Reading a nanobody interface on a Roadblock/LAMTOR2 domain

A histidine sits on a strand of the target, a Roadblock/LAMTOR2 domain-containing protein from Ochrophyta, in a site that also includes lysines, glutamates and nonpolar side chains. The binder is a 118-residue nanobody. Every structure and binding change described here comes from computation, and none has been measured.

Target sequence: MSGNQANEVDEVIKELKKNKGFHGFVIMNNDGIVIRHEQMEYKTAVHHAYLVLDLCAKAKDHIRQLFEAPENEVESLRLKTSFYEMIISQHGNFTLVVVQMEEAVIPKEAAAEAEEKKAE

Starting nanobody: QVQLVETGGGLVQPGGSLKLSCAASGSDLSDYLNGWYRQAPGKQRELVATMDGDGDTKSEDSVKGRFTISRDNAKNTVYLQMNSLKPEDTAVYYCNASIISGRILYYWGQGTQVTVSS

The predicted pose of the binder on its target:
Amino acid sequence: MSGNQANEVDEVIKELKKNKGFHGFVIMNNDGIVIRHEQMEYKTAVHHAYLVLDLCAKAKDHIRQLFEAPENEVESLRLKTSFYEMIISQHGNFTLVVVQMEEAVIPKEAAAEAEEKKAE
Amino acid sequence: QVQLVETGGGLVQPGGSLKLSCAASGSDLSDYLNGWYRQAPGKQRELVATMDGDGDTKSEDSVKGRFTISRDNAKNTVYLQMNSLKPEDTAVYYCNASIISGRILYYWGQGTQVTVSS
């Protein structure tokens, strides 16, 4: 990664790792090549890279139709599901995708198993 | 897929120390987000400490400075060193490993009891 962009990505990762719900990340370049991934299987990281870059391209196109330059530059996306969040940010030639879980969401599989054993 | 077995729990006096171990088989723990959780009677399971694949650690405020998570990759084992134990640390301690694979997958051990008698 080039100097200032690499430092910027590293600083974002450091801040996001402070979240209790932080789970993992992938970094890809503009060609969709995975540069780094943590707590994410490689096949999953590649799949994220492909789909996220397509999503970012579409988001940029739509925002450019809604707003005029220079206020139409998309810097980040945040997607929230019932179980986790994806925070997507672009830093020059790199895209960072962080997966984090909301602190209040406990994996139901583990909770259900523990409750079931208790009832016996 | 990974299987986790905790050991090292027991009865200890306030101010004492214990070291919990979580031995893993099936996969390398360094590929996972490793964690220790605890559950006191009548309470929800809460996070105690984590270690990621880079070896970066976090501890909850209630145990910060007293508990230290560490990992021995050669033994495929994660540890929780517990110092200056208090009665409020009494709980079942669970080892956890998690990874993103289509969804976030969580693997848990059976738990080990830690009792700090007052």

Numbering runs sequentially along each chain, without an antibody numbering scheme. Replacements are always in the binder. Each candidate is compared with the parent sequence, meaning the best design so far.

We begin with L33->A + G102->L. L33, in CDR1, rests against target H23 and Q39, while G102, in CDR3, grazes target T44. The pair is worth a look, because it severely impairs predicted binding. No reliable complex emerges. Alanine may leave a gap, or leucine may crowd a loop that needs glycine's flexibility.

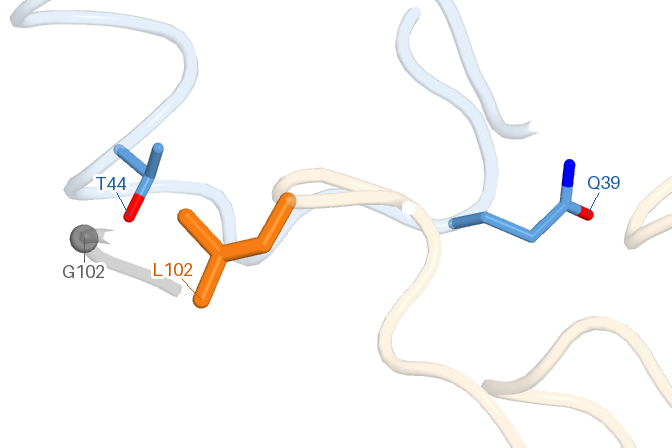
G102->L near target Q39 and T44, overlaid on the parent's pose, with the old side chain gray, the new one orange and target residues blue. The close-ups each come from a single predicted structure, whose polar contacts are dashed; only those that persist from model to model count as bonds in the text.

D52->N + D54->H changes two CDR2 aspartates. Both form salt bridges with target K17 while lying near the like-charged E38, and D54 also pairs with target R36. With these replacements introduced, predicted affinity falls sharply. The model cannot place the binder with confidence, perhaps because neither position now offers K17 a negative charge.

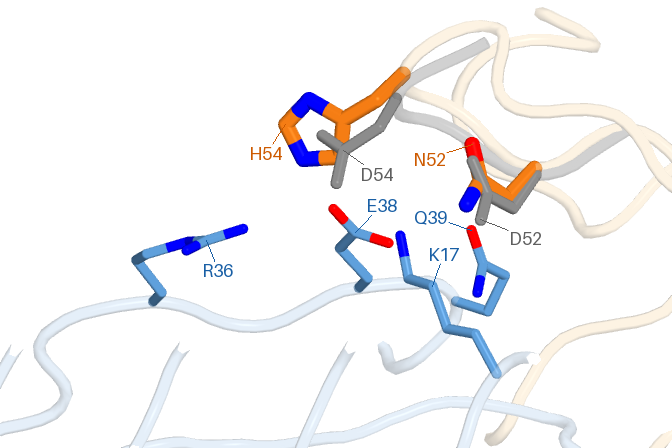
D52->N + D54->H overlaid on the parent's pose, with target K17, R36, E38 and Q39.

D52->K + R103->Y alters two salt-bridging residues: D52 pairs with target K17, and R103, in CDR3, with target E109. With this pair, the binder is predicted to bind far less tightly. Its pose is again uncertain. Lysine could repel K17, and tyrosine cannot supply arginine's charge.

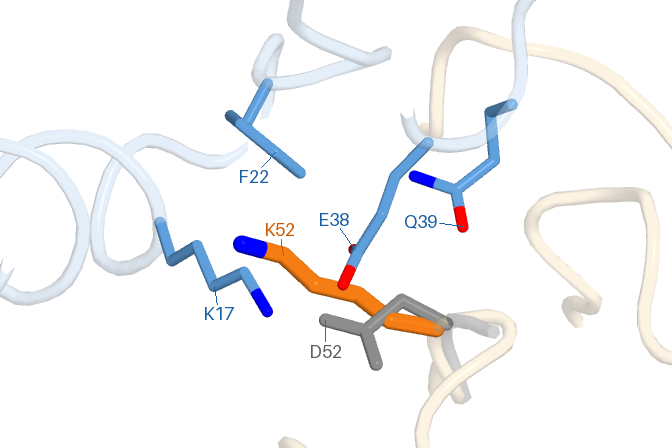
D52->K overlaid on the parent's pose, with target K17, F22, E38 and Q39.

In D54->K + S98->L, the aspartate is the partner of target K17 and R36, and the CDR3 serine hydrogen-bonds to target H23. The computed verdict is strongly detrimental. There is no dependable structure to inspect, but a positive charge facing two basic residues and extra bulk against H23 are both plausible causes.

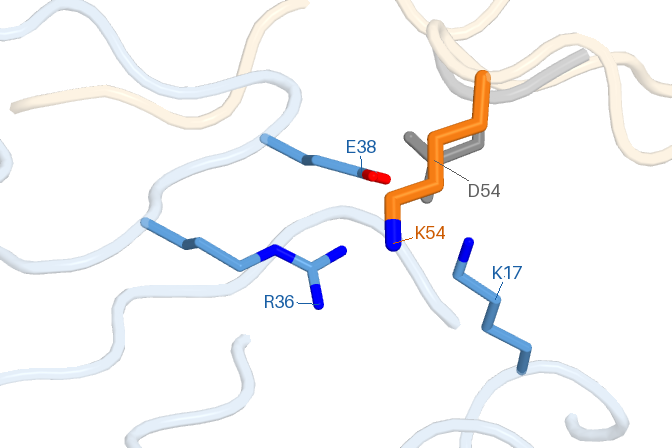
D54->K overlaid on the parent's pose, with target K17, R36 and E38.

L33->R + D52->N revisits the leucine on target H23 and Q39 and the aspartate between target K17 and E38. The combination enhances predicted affinity and becomes the parent sequence. R33 keeps leucine's packing partners and adds hydrogen bonds to the backbone of target K20 and F22. N52 gives up the salt bridge and settles against target F22 and Q39. Elsewhere, binder G102 gains a backbone hydrogen bond to target T44, and binder S98 loses its bond to H23.

Arginine likely suits this spot because its long stem can pack while its tip donates hydrogen bonds to backbone carbonyls. Asparagine may also ease repulsion from E38. Notice that D52->N fared badly alongside D54->H, so its companion matters.

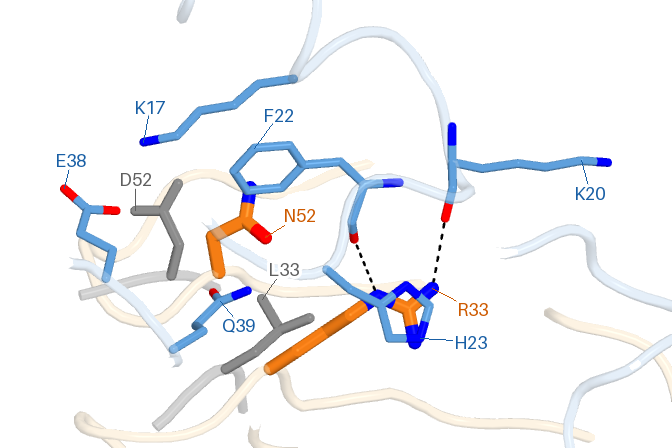
L33->R + D52->N with target K17, K20, F22, H23, E38 and Q39.

Next is G53->S + I104->V. The backbone of G53, in CDR2, hydrogen-bonds to target Q39, and I104, in CDR3, lies against target H23 and M101. This candidate is predicted to bind better, and both replacements are carried forward. S53 keeps the backbone bond and adds packing on Q39, while V104 contacts target Y84 and M101. Serine may fill a small vacancy, or the shorter valine may seat the loop more comfortably.

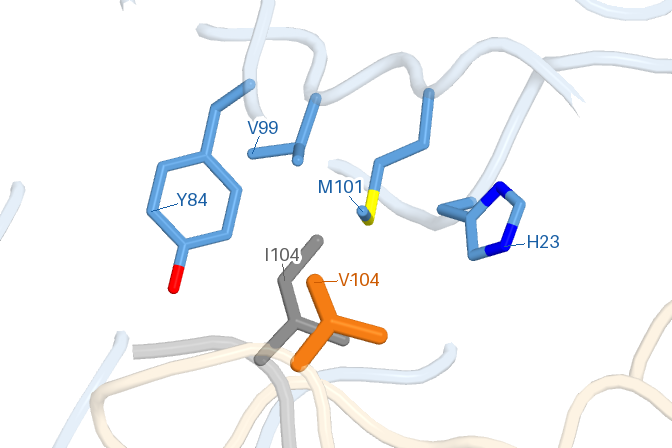
I104->V with target H23, Y84, V99 and M101.

R33->H + I99->R acts on the new arginine, which here also forms a salt bridge with target E103, and on a CDR3 isoleucine lying against target Q39 and E41. The pair merits attention, because it badly impairs modelled binding. No trustworthy pose results. Histidine is probably too short to reach arginine's backbone partners, though the change at 99 may contribute.

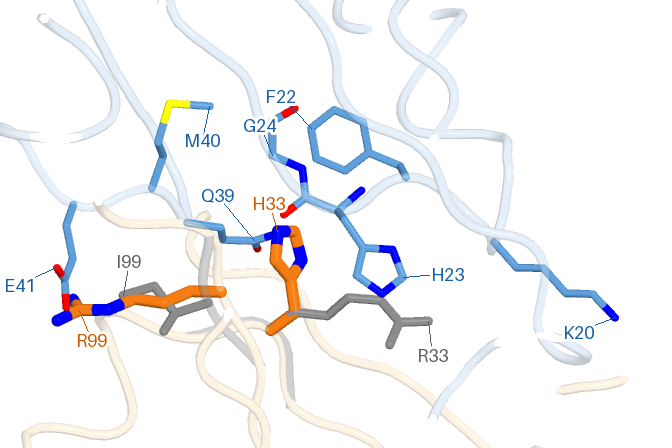
R33->H + I99->R overlaid on the parent's pose, with target K20, F22, H23, G24, Q39, M40 and E41.

In K58->N + L105->R, the CDR2 lysine hydrogen-bonds to the backbone of target K17 and touches target K18, while the CDR3 leucine has no lasting contact. With these introduced, predicted affinity rises, giving a new parent sequence. N58 keeps the backbone bond and packs on target K20, and R105 just brushes target E113 and E116. Binder N52 gains a hydrogen bond to target Q39, although the salt bridges from binder R33 to target E103 and binder E60 to target K20 disappear. Better charge matching could explain the gain, since a positive charge leaves a lysine-rich patch and another appears near glutamates.

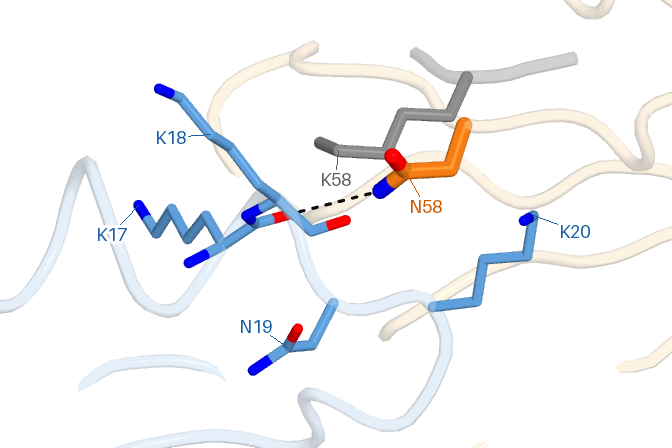
K58->N with target K17, K18, N19 and K20.

V104->F + Y107->L involves two CDR3 residues. V104 now packs against target H23, Y84 and M101, with a backbone hydrogen bond to Y84, whereas Y107 makes no consistent contact. With this pair, the binder appears in the model to bind less tightly. F104 reaches target V99 but loses H23 and the backbone bond, and L107 stays clear of the target. Binder N52 and N58 also lose hydrogen bonds, so the larger ring may be nudging the whole binder.

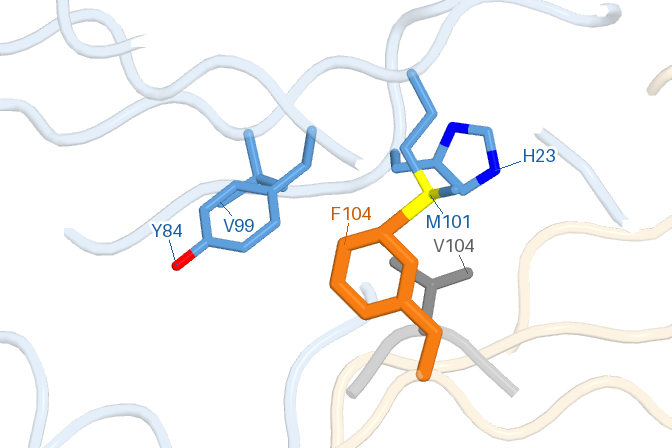
V104->F with target H23, Y84, V99 and M101.

D31->E + S98->I changes two light contacts, D31 of CDR1 with target Q39 and S98 with target H23. The prediction comes back strongly detrimental. E31 remains marginal, while I98 packs on target H23 and I106. The hydrogen bonds from binder N52 to target Q39 and binder N58 to target K17 vanish. As with leucine earlier, bulk at 98 may displace better contacts nearby.

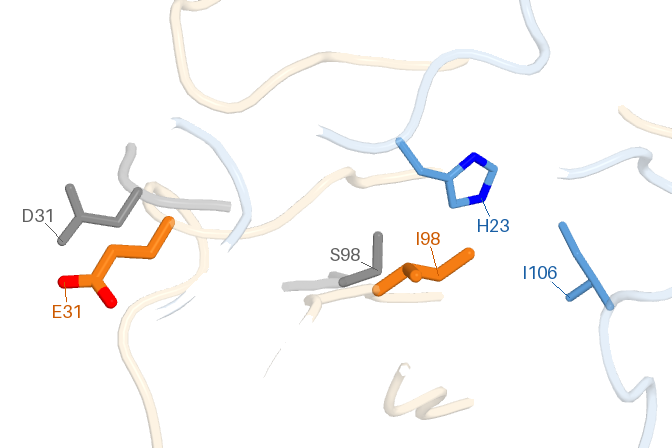
D31->E + S98->I with target H23 and I106.

In S59->H + R103->S, the CDR2 serine skims target K20, and the arginine now rests on target A112. The combination is roughly neutral for predicted affinity, so the parent sequence stays. H59 still skims K20, and S103 only grazes target Y84. Neither side chain seems to carry much of the interface.

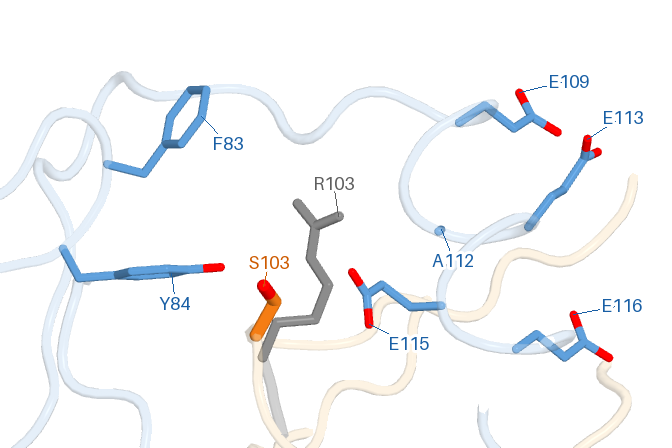
R103->S with target F83, Y84, E109, A112, E113, E115 and E116.

Y32->H + S98->T alters a CDR1 tyrosine in faint contact with target Q39 and the serine beside target H23. This candidate is expected to bind about as well as the parent sequence and is not kept. Both contacts remain faint, while gains and losses elsewhere may cancel. Position 98 apparently has room for threonine's extra methyl group.

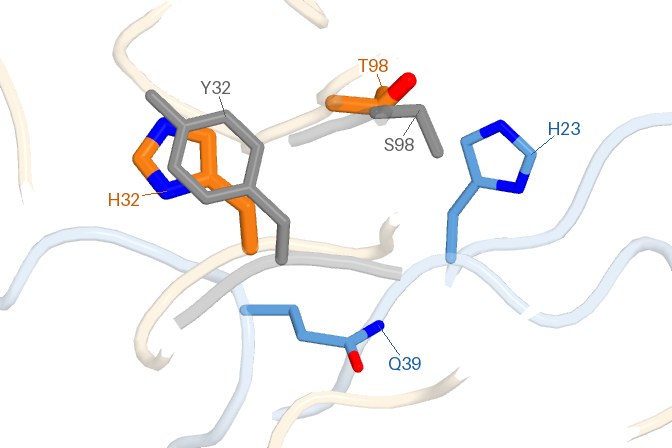
Y32->H + S98->T with target H23 and Q39.

D31->K + R33->H pairs the aspartate at the edge of target Q39 with the arginine that hydrogen-bonds to target H23 and the K20 and F22 backbone. The pair is instructive, because it greatly impairs predicted binding. K31 hardly engages the target, and H33 retains only packing on H23. Binder N52, S53 and N58 lose hydrogen bonds too. Both candidates containing H33 fare very poorly, which points toward arginine's reach, though neither tests it alone.

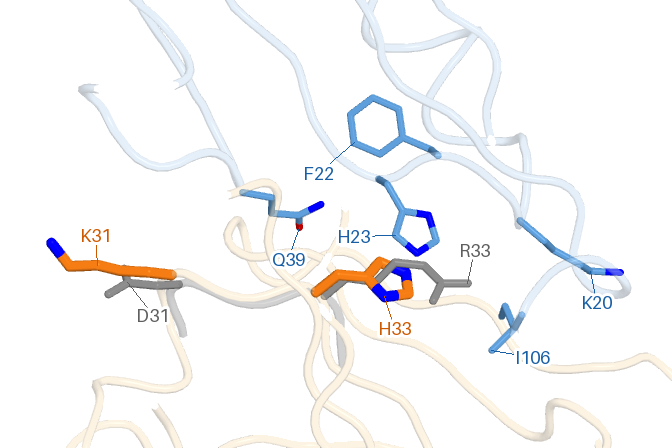
D31->K + R33->H with target K20, F22, H23, Q39 and I106.

In S101->H + V104->W, the CDR3 serine hydrogen-bonds to target E41, and the valine sits against target H23, Y84 and M101. With these introduced, computed affinity drops steeply. H101 touches E41 without the hydrogen bond. W104 adds target V99 but loses the backbone bond to Y84, and binder I100 comes off H23. As with phenylalanine, a large ring at 104 may be too much for the space.

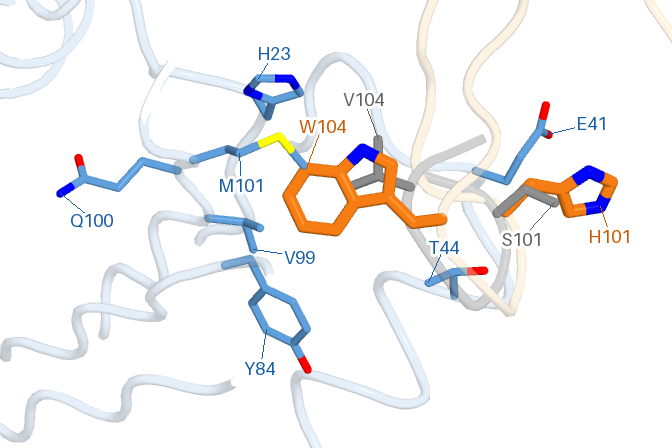
S101->H + V104->W with target H23, E41, T44, Y84, V99, Q100 and M101.

R33->S + I100->L changes the arginine bonded to target K20, F22 and H23, along with a central CDR3 residue. I100 packs against target H23, G24, M40 and V99, and its backbone pairs with that of target Q39 and E41. With this pair, the binder is predicted to bind much less tightly. The pose shifts, S33 touches only Q39, and L100 loses H23, G24 and the bond to E41. Two likely anchors are disturbed together, so the blame cannot be divided.

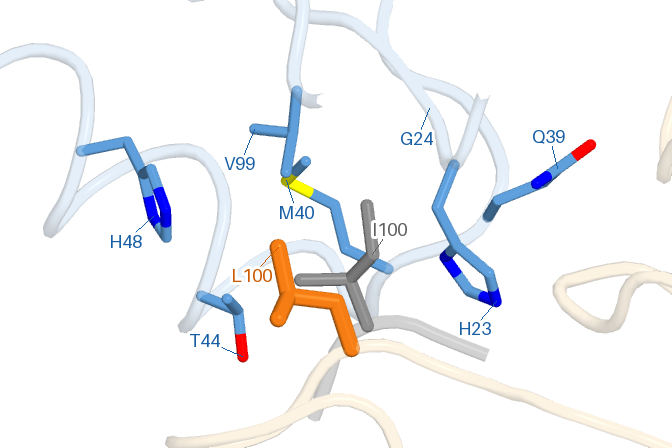
I100->L with target H23, G24, Q39, M40, T44, H48 and V99.

N58->Y + I100->Y replaces the asparagine bonded to the backbone of target K17 and the isoleucine nestled by target H23 and G24. The model's verdict is highly detrimental. Y58 keeps contact with target K20 but loses the bond. Y100 preserves the backbone pairing and reaches target T44 and H48, even hydrogen-bonding to H48, yet leaves H23 and G24. New contacts, it seems, need not make up for a lost fit.

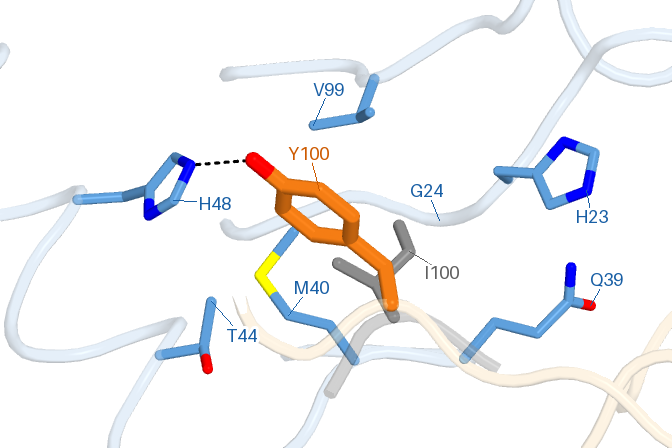
I100->Y with target H23, G24, Q39, M40, T44, H48 and V99.

S59->A + R105->Y concerns the periphery, where S59 brushes target K20 and R105 brushes target E113 and E116. The combination reduces predicted affinity. A59 is as marginal as serine, Y105 leans on target K117, and binder Y106 loses contact with target M101. Since position 59 tolerated histidine, losing the positive charge at 105 is the likelier cause.

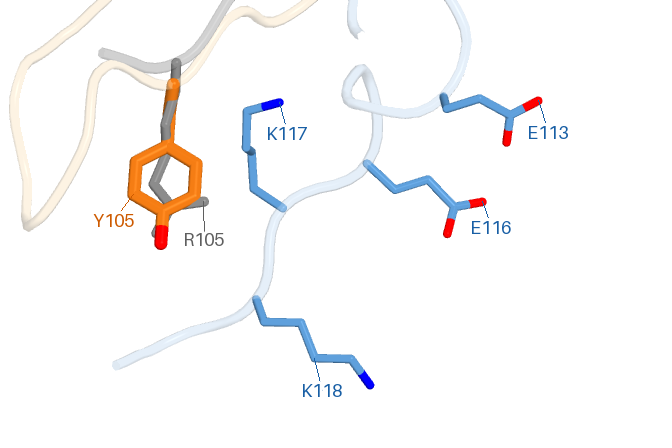
R105->Y with target E113, E116, K117 and K118.

In D54->Q + I100->M, the aspartate forms a salt bridge with target K17, and the isoleucine fills the space among target H23, G24, M40 and V99. This candidate is predicted to bind far worse. Q54 hydrogen-bonds to target E38 but can only pack against K17. M100 keeps the backbone pairing yet loses H23 and G24, just as leucine and tyrosine did. Isoleucine's branch close to the backbone may be what fits here, although the lost salt bridge could matter as much.

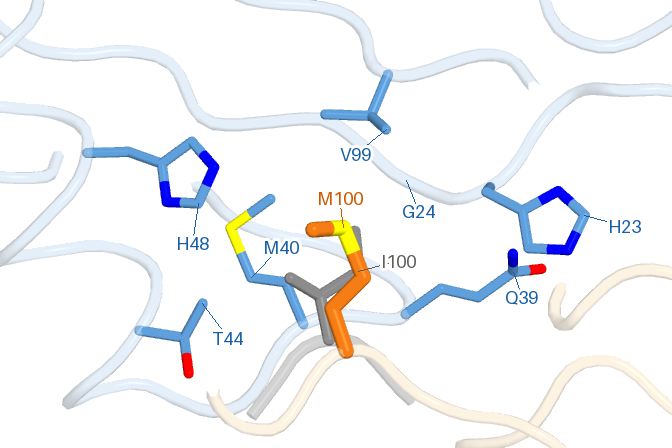
I100->M with target H23, G24, Q39, M40, T44, H48 and V99.

S101->L + R105->I removes the hydroxyl bonded to target E41 and the charge near target E113 and E116. The pair deserves a look, because it impairs predicted binding. L101 lies against E41 with no hydrogen bond, and I105 finds no stable partner. Nonpolar side chains probably suit these acidic surroundings poorly.

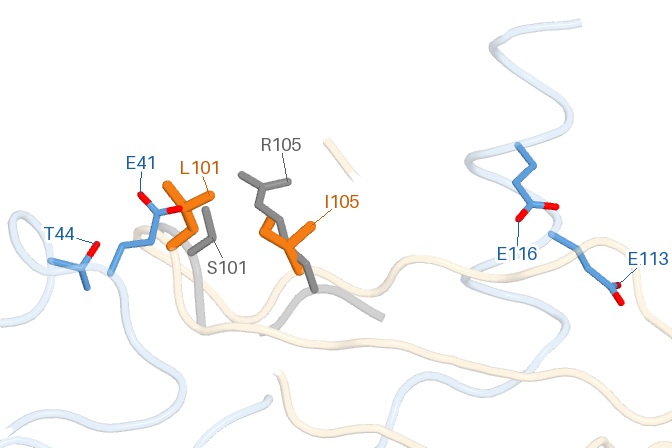
S101->L + R105->I with target E41, T44, E113 and E116.

The best design overall therefore carries L33->R + D52->N + G53->S + K58->N + I104->V + L105->R. It is predicted to bind far better than the starting nanobody, with a confidently modelled interface.

Final nanobody: QVQLVETGGGLVQPGGSLKLSCAASGSDLSDYRNGWYRQAPGKQRELVATMNSDGDTNSEDSVKGRFTISRDNAKNTVYLQMNSLKPEDTAVYYCNASIISGRVRYYWGQGTQVTVSS

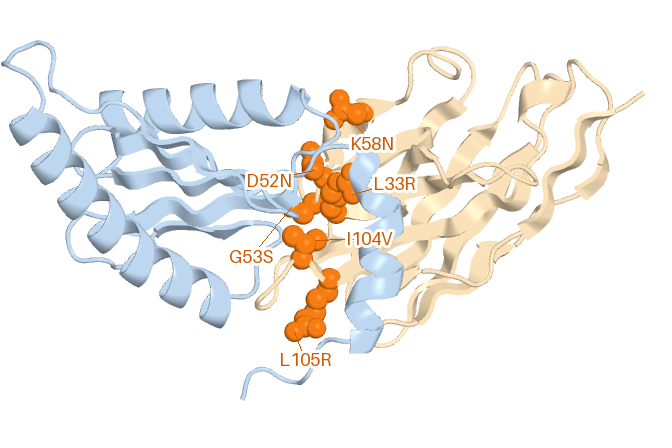
The whole final complex, with the target pale blue, the binder pale orange and side chains that differ from the start as orange spheres.

What does this target want? Because replacements came in pairs, individual preferences remain inferences, but the predictions favor an interface centered on target H23 and Q39. At binder position 33 they favor arginine, long enough to pack there and bond to the K20 and F22 backbone. At 100 they favor isoleucine, fitted against target H23, G24, M40 and V99, with its backbone paired to Q39 and E41. A compact valine at 104 and the unchanged Y106 complete the packing around target H23 and M101.

Around this core, the predictions favor small polar binder residues: N52 and S53 for target Q39, N58 for the target K17 backbone, and S101 for target E41. They also favor a negative charge at 54, facing K17, and more tentatively a positive one at 105, near the target's glutamates. Binder positions 32, 59 and 103 look more forgiving. The changes to avoid, by these predictions, are shortening 33, reshaping 100, removing the charge at 54, and adding bulky side chains at 98, 101 or 104.